Mutating a nanobody against a Geomicrobium acylphosphatase

The target is acylphosphatase from an unclassified Geomicrobium: MIIKKQMVASGRVQGVGFRQFVYEEAKKHHLYGSVRNRNDGAVDIEVEGTNEKVTEWVTRIKQGNGFSEIRELTSQETDEINHNKTFSIRYD

The starting nanobody, numbered sequentially rather than by an antibody scheme: EVQLVESGGGLVQAGESLRLSCAASGSITSDDELGWYRQPPGKQREGVAAIFPGGIIRYAESVKGRFAISKANAKNTVYLQMNSLRPEDTAVYYCKVGRDRDTYWGQGTQVTVSS

Computed backbone of the complex, before any changes:
Amino acid sequence: MIIKKQMVASGRVQGVGFRQFVYEEAKKHHLYGSVRNRNDGAVDIEVEGTNEKVTEWVTRIKQGNGFSEIRELTSQETDEINHNKTFSIRYD
Amino acid sequence: EVQLVESGGGLVQAGESLRLSCAASGSITSDDELGWYRQPPGKQREGVAAIFPGGIIRYAESVKGRFAISKANAKNTVYLQMNSLRPEDTAVYYCKVGRDRDTYWGQGTQVTVSS
């Protein structure tokens, strides 16, 4: 079953390679969506995929890349994610 | 395209030092993320040391004070000096270059630290 989520990660998540880490893991789990830095220091994440793969992926990104530390990860279901069948790093 | 070749791995005794080198096929710029990652046996790849854009250097907590990352821009080479090695430092060590939206990895070099 395909799920769609919008998440906000806060903590030490900018300037530590976190967006690239999220992107690479998403590709490994065959997920669509995007990741981008917010102006307030948090990271916005949109993800679409099977519940199993999204759950595995969330567990992985919470473990971190060795430099990042998620203090809080909020998540909510969403109706629409504009991903064009890929996962991308956004810089806007 | 950036090709990365790691060298300097090997078998050492606990307490000894190794210096890893990573030669890049193209020019390294200040906008590149340069890093060393490792994959211990049976575990996920983890960050060890990195130089982020703006010259910000970060280390994993487990290696602070023992490892030092550096670069030689004229040689397009990134180094990892590993001192006071421990058996838990045993892993395949990978060099990473992050450029724009792309990430490049080397093939890895094995470091084994015997007790």
């Amino acid at each position: 079953m395909i799920i769609k989520k919008q998440m906000v990660a806060s903590g030490r998540v900018q300037g530590v390679g976190f967006r690239q880490f999220v992107y690479e893991e998403a590709k490994k789990h065959h997920l669509y969506g995007s990741v981008r830095n917010r102006n307030d220091g948090a990271v916005d994440i949109e993800v679409e995929g099977t519940n199993e793969k999204v759950t595995e992926w969330v567990t992985r990104i919470k473990q971190g890349n060795g430099f990042s530390e998620i203090r809080e990860l909020t998540s909510q279901e969403t109706d629409e994610i504009n991903h064009n069948k890929t996962f991308s790093i956004r810089y806007d | 395209e950036v090709q990365l070749v790691e060298s300097g791995g090997g078998l050492v005794q606990a307490g000894e030092s190794l210096r890893l080198s990573c030669a890049a096929s193209g020019s390294i710029t200040s906008d590149d993320e340069l890093g060393w990652y490792r994959q211990p046996p049976g575990k996920q790849r983890e960050g060890v040391a990195a130089i982020f854009p703006g010259g910000i250097i970060r280390y994993a907590e487990s290696v602070k004070g023992r490892f030092a990352i550096s670069k030689a821009n004229a040689k397009n080479t990134v180094y990892l000096q590993m001192n006071s090695l421990r058996p838990e430092d045993t892993a395949v060590y990978y060099c990473k270059v992050g450029r724009d939206r792309d990430t490049y990895w080397g093939q890895g070099t094995q470091v084994t630290v015997s007790s």

Every structure and outcome here is a computer's prediction of the interface, and none is a laboratory measurement.

Q: The starting nanobody has no reliable placement on the target, so E33 in its CDR1 loop and F52 in CDR2 have no known partners. Is the variant with E33->S and F52->L predicted to bind better?

A: No, it is predicted to be worse. It too lacks a dependable pose, so contacts cannot explain the drop. The starting design remains the incumbent, the best so far.

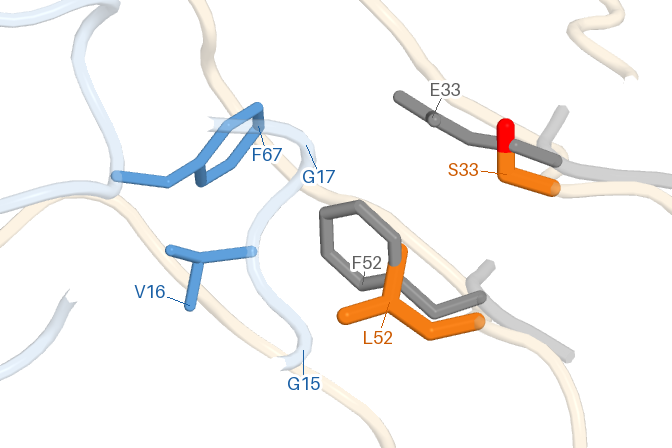
Binder mutations E33->S and F52->L near target G15, V16, G17 and F67, with old side chains in gray, new ones in orange and target residues in blue. Each close-up shows one of several predicted models, with close polar atoms joined by dashes; only those that persist from model to model count as bonds in the text.

Q: Binder R101, in CDR3, also has no established contacts. How does R101->Y compare with the incumbent?

A: It probably outperforms it, and becomes the new incumbent. The nanobody now settles into a pose, with Y101 lying against target Y23, S88 and I89 and hydrogen bonding to the I89 backbone. A rigid ring with a polar tip likely suits this partly hydrophobic patch better than a flexible, charged arginine.

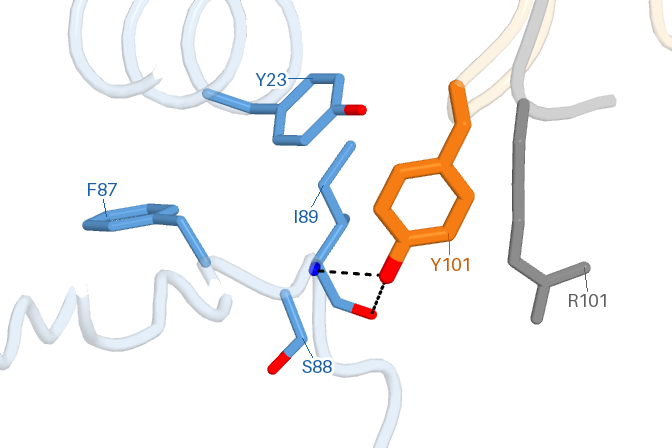
R101->Y beside target Y23, F87, S88 and I89.

Q: Binder R58, in CDR2, rests on target V16, while Y101 holds the patch around target I89. Is predicted binding worse or better with R58->M and Y101->M?

A: Worse, and the pose becomes uncertain. Methionine has neither tyrosine's ring nor its hydroxyl, which may matter, but the two mutations cannot be judged separately.

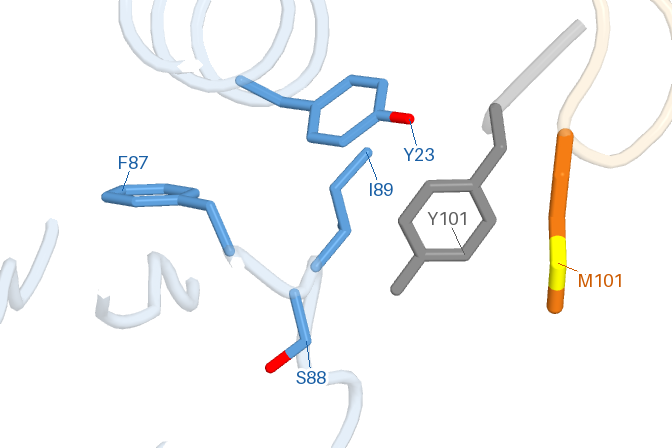
Y101->M beside target Y23, F87, S88 and I89.

Q: In the model, does R58->Y alone, at the binder's contact with target V16, tighten or loosen the complex?

A: It loosens the modelled complex sharply, leaving no trustworthy pose. Tyrosine can ordinarily pack against valine, so the contacts do not explain why this incumbent takes the swap so badly.

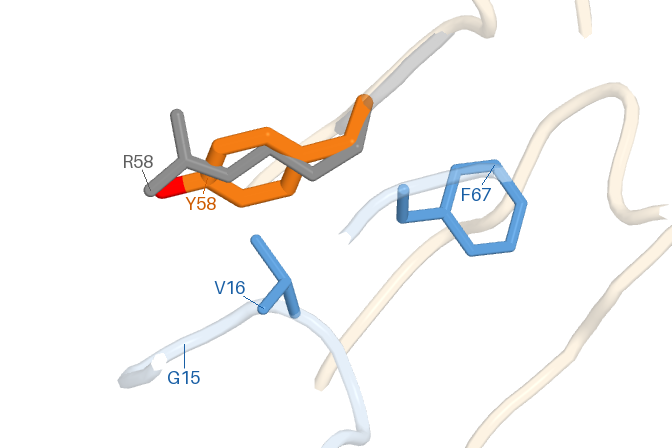
R58->Y near target G15, V16 and F67.

Q: Next to binder R58 and its contact with target V16, binder Y59 just grazes target F67. Does the variant with R58->Y and Y59->F gain or lose predicted affinity?

A: It loses a great deal of predicted affinity and has no settled placement. R58->Y did that unaided, so all we learn is that removing the neighbor's hydroxyl does not rescue it.

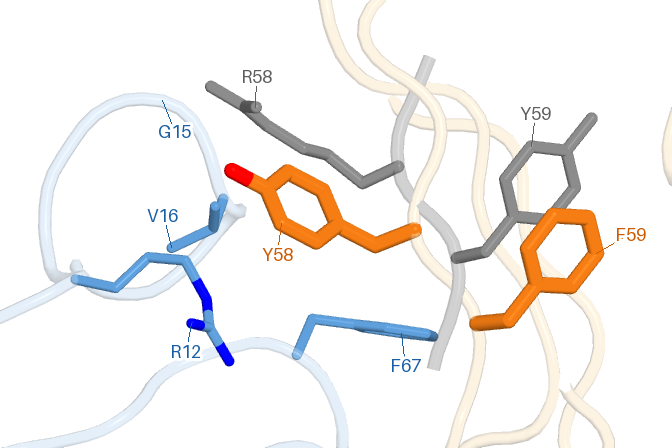
R58->Y and Y59->F near target R12, G15, V16 and F67.

Q: Binder Y101 touches target Y23, S88 and I89. Is the Y101->L variant predicted to be the better binder?

A: No, it is predicted to be worse, with an unreliable pose. Leucine is hydrophobic but shorter, and its side chain cannot hydrogen bond to the I89 backbone. A greasy residue alone seems insufficient here.

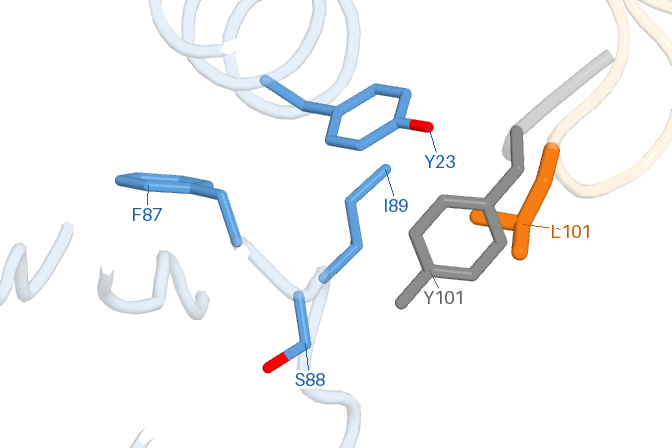
Y101->L beside target Y23, F87, S88 and I89.

Q: Binder G98, in CDR3, brushes target Q20. How does G98->L measure up to the incumbent?

A: It probably underperforms, and the model no longer places it securely. Glycine needs little room and permits unusual backbone angles, so a larger residue may crowd Q20 or reshape the loop.

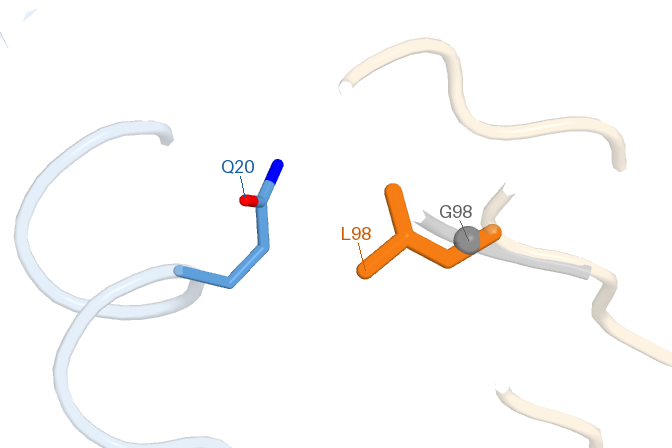
G98->L near target Q20.

Q: Binder D102, also in CDR3, makes only glancing contact with target Q20. Is predicted binding worse or better with D102->N?

A: Worse, with no dependable pose. Asparagine keeps the shape and drops the negative charge, so the charge may be useful, though so faint a contact does not show how.

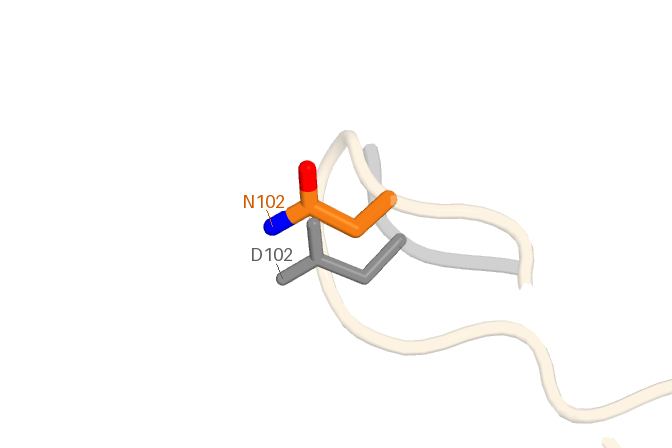
D102->N, with no target residue near enough to draw.

Q: Binder R58 leans on target V16, and Y101 hydrogen bonds to the backbone of target I89. In the model, do R58->F and Y101->F tighten or loosen the complex?

A: They loosen the modelled complex greatly, and the pose is in doubt. Phenylalanine cannot make Y101's hydrogen bond, but a ring at 58 has already proved costly in this incumbent, so the missing hydroxyl cannot be singled out.

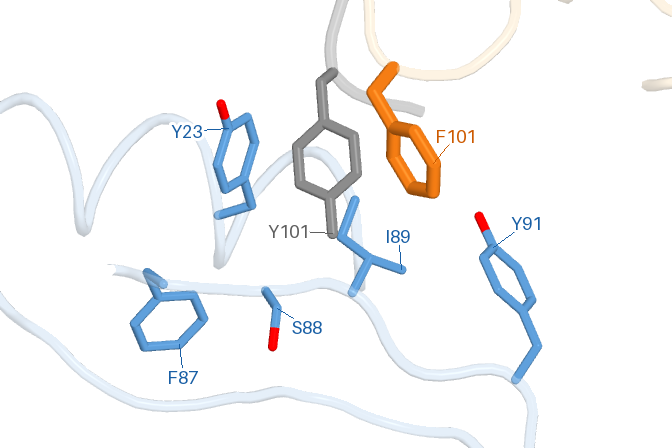
Y101->F beside target Y23, F87, S88, I89 and Y91.

Q: Binder G98 skims target Q20, and Y101 sits against target Y23, S88 and I89. Does the variant with G98->R and Y101->W gain or lose predicted affinity?

A: It loses heavily in the prediction and finds no clear pose. Both mutations add bulk to CDR3, and either could distort the loop.

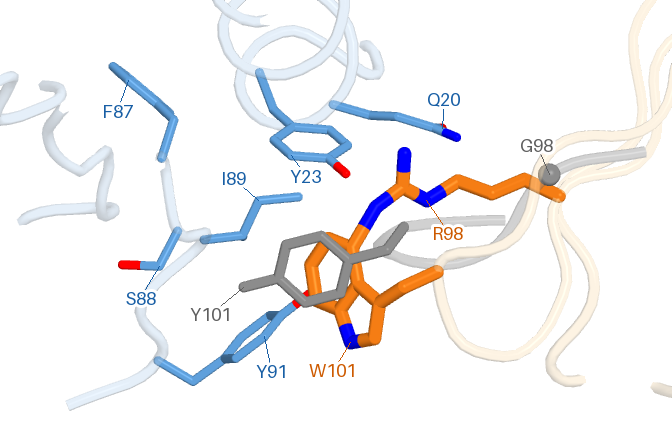
G98->R and Y101->W near target Q20, Y23, I89 and Y91.

Q: Binder T103, in CDR3, hydrogen bonds to Q20 and E24 on a target helix. Is the T103->R variant predicted to bind better?

A: No, it is predicted to be far worse, with no reliable placement. Arginine might have paired with E24, but a nearby opposite charge does not guarantee a salt bridge. The long, flexible chain may give up threonine's bonds without settling anywhere.

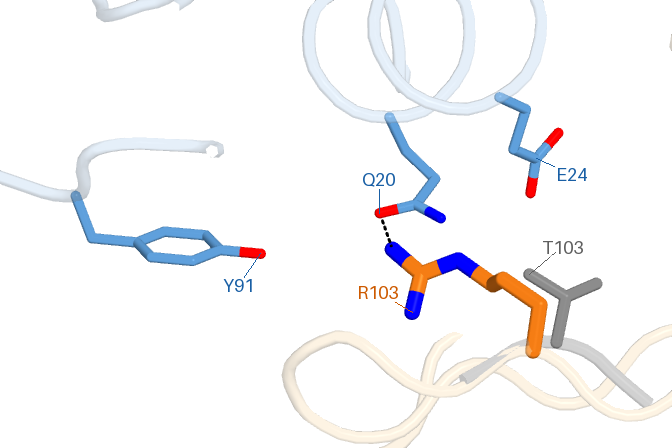
T103->R near target Q20, E24 and Y91.

Q: Binder F52 lies against target loop residues V16, G17 and F67. How does F52->L by itself compare with the incumbent?

A: It probably underperforms by a wide margin, and the pose becomes indefinite. Leucine stays hydrophobic, which suggests that the broad, flat ring is what these loops favor.

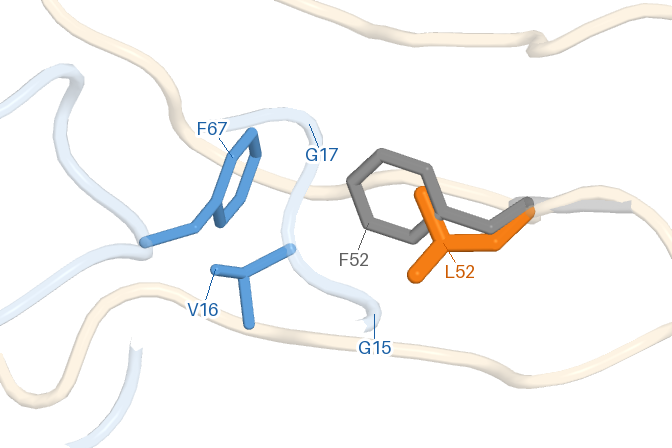
F52->L beside target G15, V16, G17 and F67.

Q: Binder R58 meets target V16, and Y101 meets target Y23, S88 and I89. Is predicted binding worse or better with R58->M and Y101->K?

A: Worse, again without a secure pose. Lysine restores a flexible positive side chain like the original arginine at 101, a plausible cause, though R58->M may contribute.

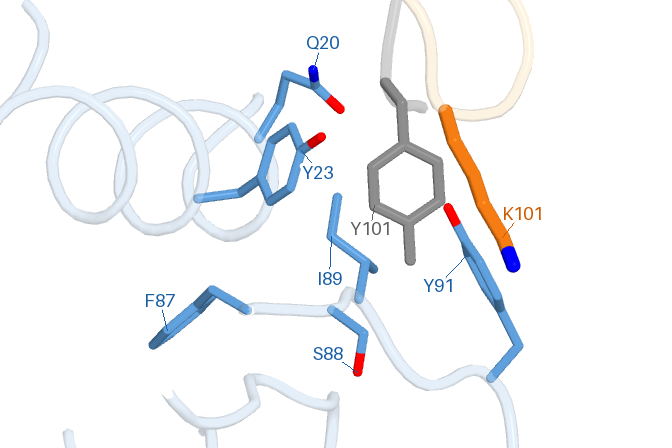
Y101->K near target Y23, S88, I89 and Y91.

Q: Binder E33 lightly touches target Q20. In the model, does E33->F tighten or loosen the complex?

A: It loosens the modelled complex markedly, and no convincing pose remains. A bulky ring may fit poorly beside polar Q20, but the slight original contact offers little explanation.

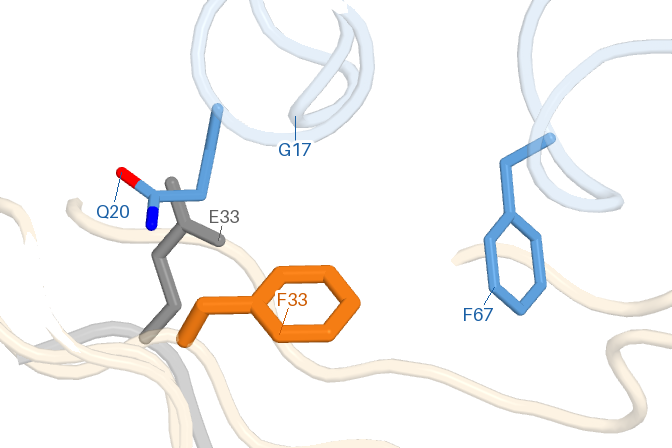
E33->F near target G17, Q20 and F67.

Q: In CDR3, binder D100 rests against target Y91 and hydrogen bonds to it, while T103 bonds to target Q20 and E24. Does the variant with D100->E and T103->W gain or lose predicted affinity?

A: It gains a great deal of predicted affinity and becomes the incumbent. W103 spreads across target Q20, Y23, E24 and I89 and keeps a hydrogen bond to E24. E100 still packs against Y91, now with a hydrogen bond through the backbone. Tryptophan's broad face and ring NH likely suit this mixed polar and hydrophobic surface, although neither mutation was tested alone.

The rest of the interface shifts too. Binder R45 and R99 gain backbone hydrogen bonds to target R60 and Q20 respectively, and binder R58 comes near the like-charged target R12. Binder F52 leaves target G17, and Y101 leaves target Y23 and S88.

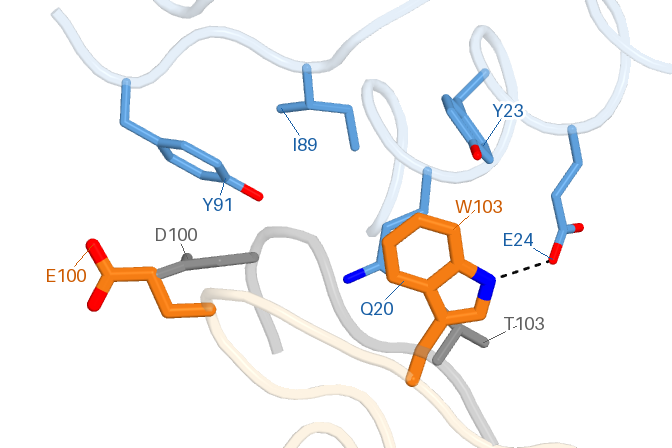
D100->E and T103->W beside target Q20, Y23, E24, I89 and Y91.

Q: Binder G55, in CDR2, has no consistent contact with the target. Is the G55->D variant predicted to be the better binder?

A: No, it is predicted to be comparable, and is not carried forward. The aspartate makes no steady contact either, so its charge presumably has little to act on.

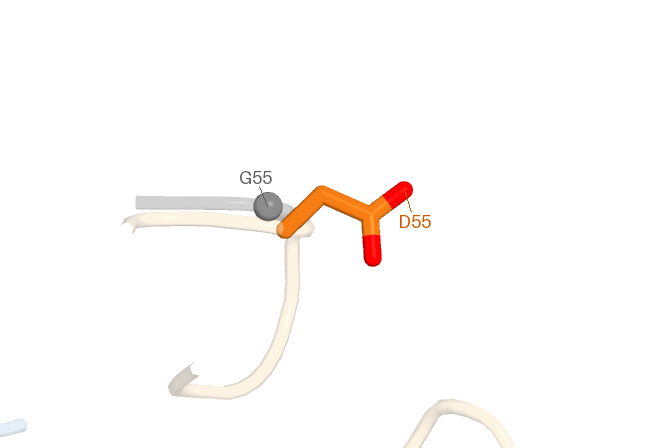
G55->D, with no target residue near enough to draw.

Q: Binder R99, in CDR3, hydrogen bonds through its backbone to target Q20. How does R99->N compare with the incumbent?

A: It probably outperforms it, and takes over as incumbent. N99 keeps the same backbone bond, so the contacts do not account for the gain. Shedding a positive charge may help against a surface that includes target R19.

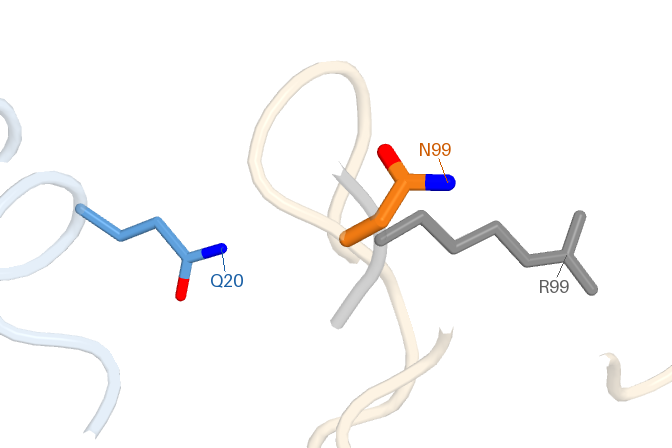
R99->N near target Q20.

Q: Binder L34, in CDR1, makes no steady target contact, while R58 now packs against target R12, V16 and F67, close to R12's positive charge. Is predicted binding worse or better with L34->M and R58->Y?

A: Neither; it is about unchanged, and the incumbent stays. M34 also has no steady partner, and Y58 touches the same residues as arginine without the charge repulsion. R58->Y was very costly earlier, so its effect depends on context. Perhaps the remodelled CDR3 now holds the complex well enough to tolerate it, though L34->M could play a part.

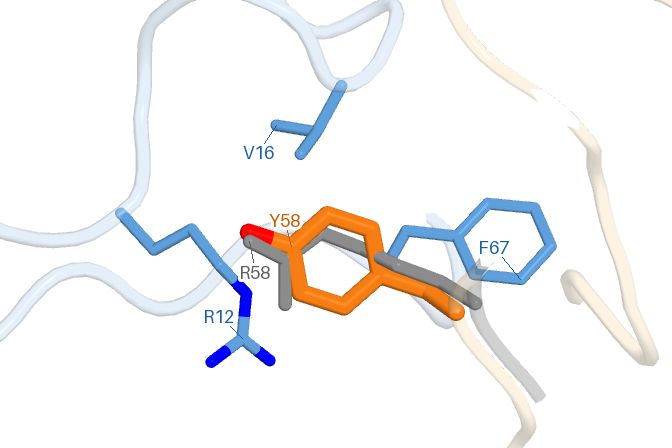
R58->Y beside target R12, V16 and F67.

Q: Binder F52 sits against target V16 and F67, and W103 covers target Q20, Y23, E24 and I89. In the model, do F52->I and W103->Y tighten or loosen the complex?

A: They loosen the modelled complex severely, leaving no believable pose. Both shrink a packing side chain. Losing the ring at 52 was damaging before, so we cannot tell how tyrosine alone would fare at 103.

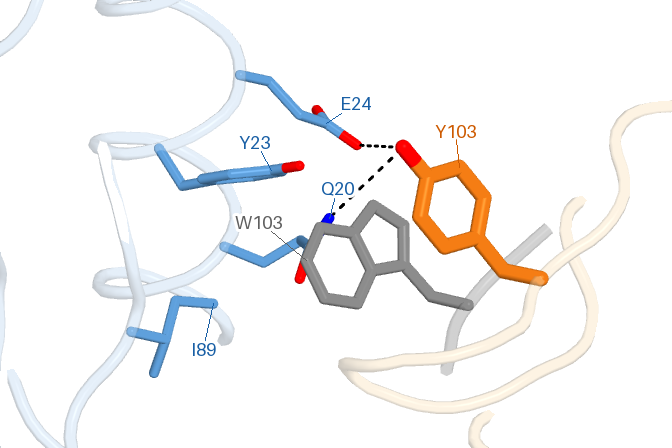
W103->Y beside target Q20, Y23, E24 and I89.

The best design overall carries R99->N, D100->E, R101->Y and T103->W, all in CDR3. It is predicted to bind far better than the start, and the model is confident of its interface: EVQLVESGGGLVQAGESLRLSCAASGSITSDDELGWYRQPPGKQREGVAAIFPGGIIRYAESVKGRFAISKANAKNTVYLQMNSLRPEDTAVYYCKVGNEYDWYWGQGTQVTVSS

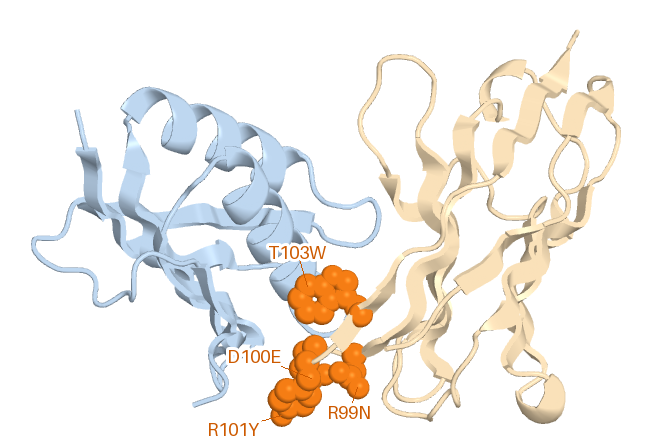
The whole final complex, with the target in pale blue, the binder in pale orange and side chains that differ from the start as orange spheres.

For this target, the predictions favor an aromatic-rich CDR3. Tryptophan at binder 103 covers target Q20, Y23, E24 and I89, and framework W105 also packs against and hydrogen bonds to E24. Tyrosine at 101, which first gave a pose, ends up against target Y91. Glutamate at 100 meets target Y91 and R19, and neutral asparagine is preferred to arginine at 99, where the backbone bonds to Q20.

A second patch, target V16 and F67, favors phenylalanine at binder 52, with Y37 and A50 also against F67. Position 58 packs here with arginine, and accepted tyrosine only in the later background alongside M34. Framework Q44 and R45 meet target R60, and G47 pairs backbone to backbone with target N65.

The predictions argue against aliphatic replacements at binder 52 or 101 and arginine at 101 or 103. On evidence from the earlier pose, they also discourage enlarging G98, putting a ring at 33 and neutralizing D102.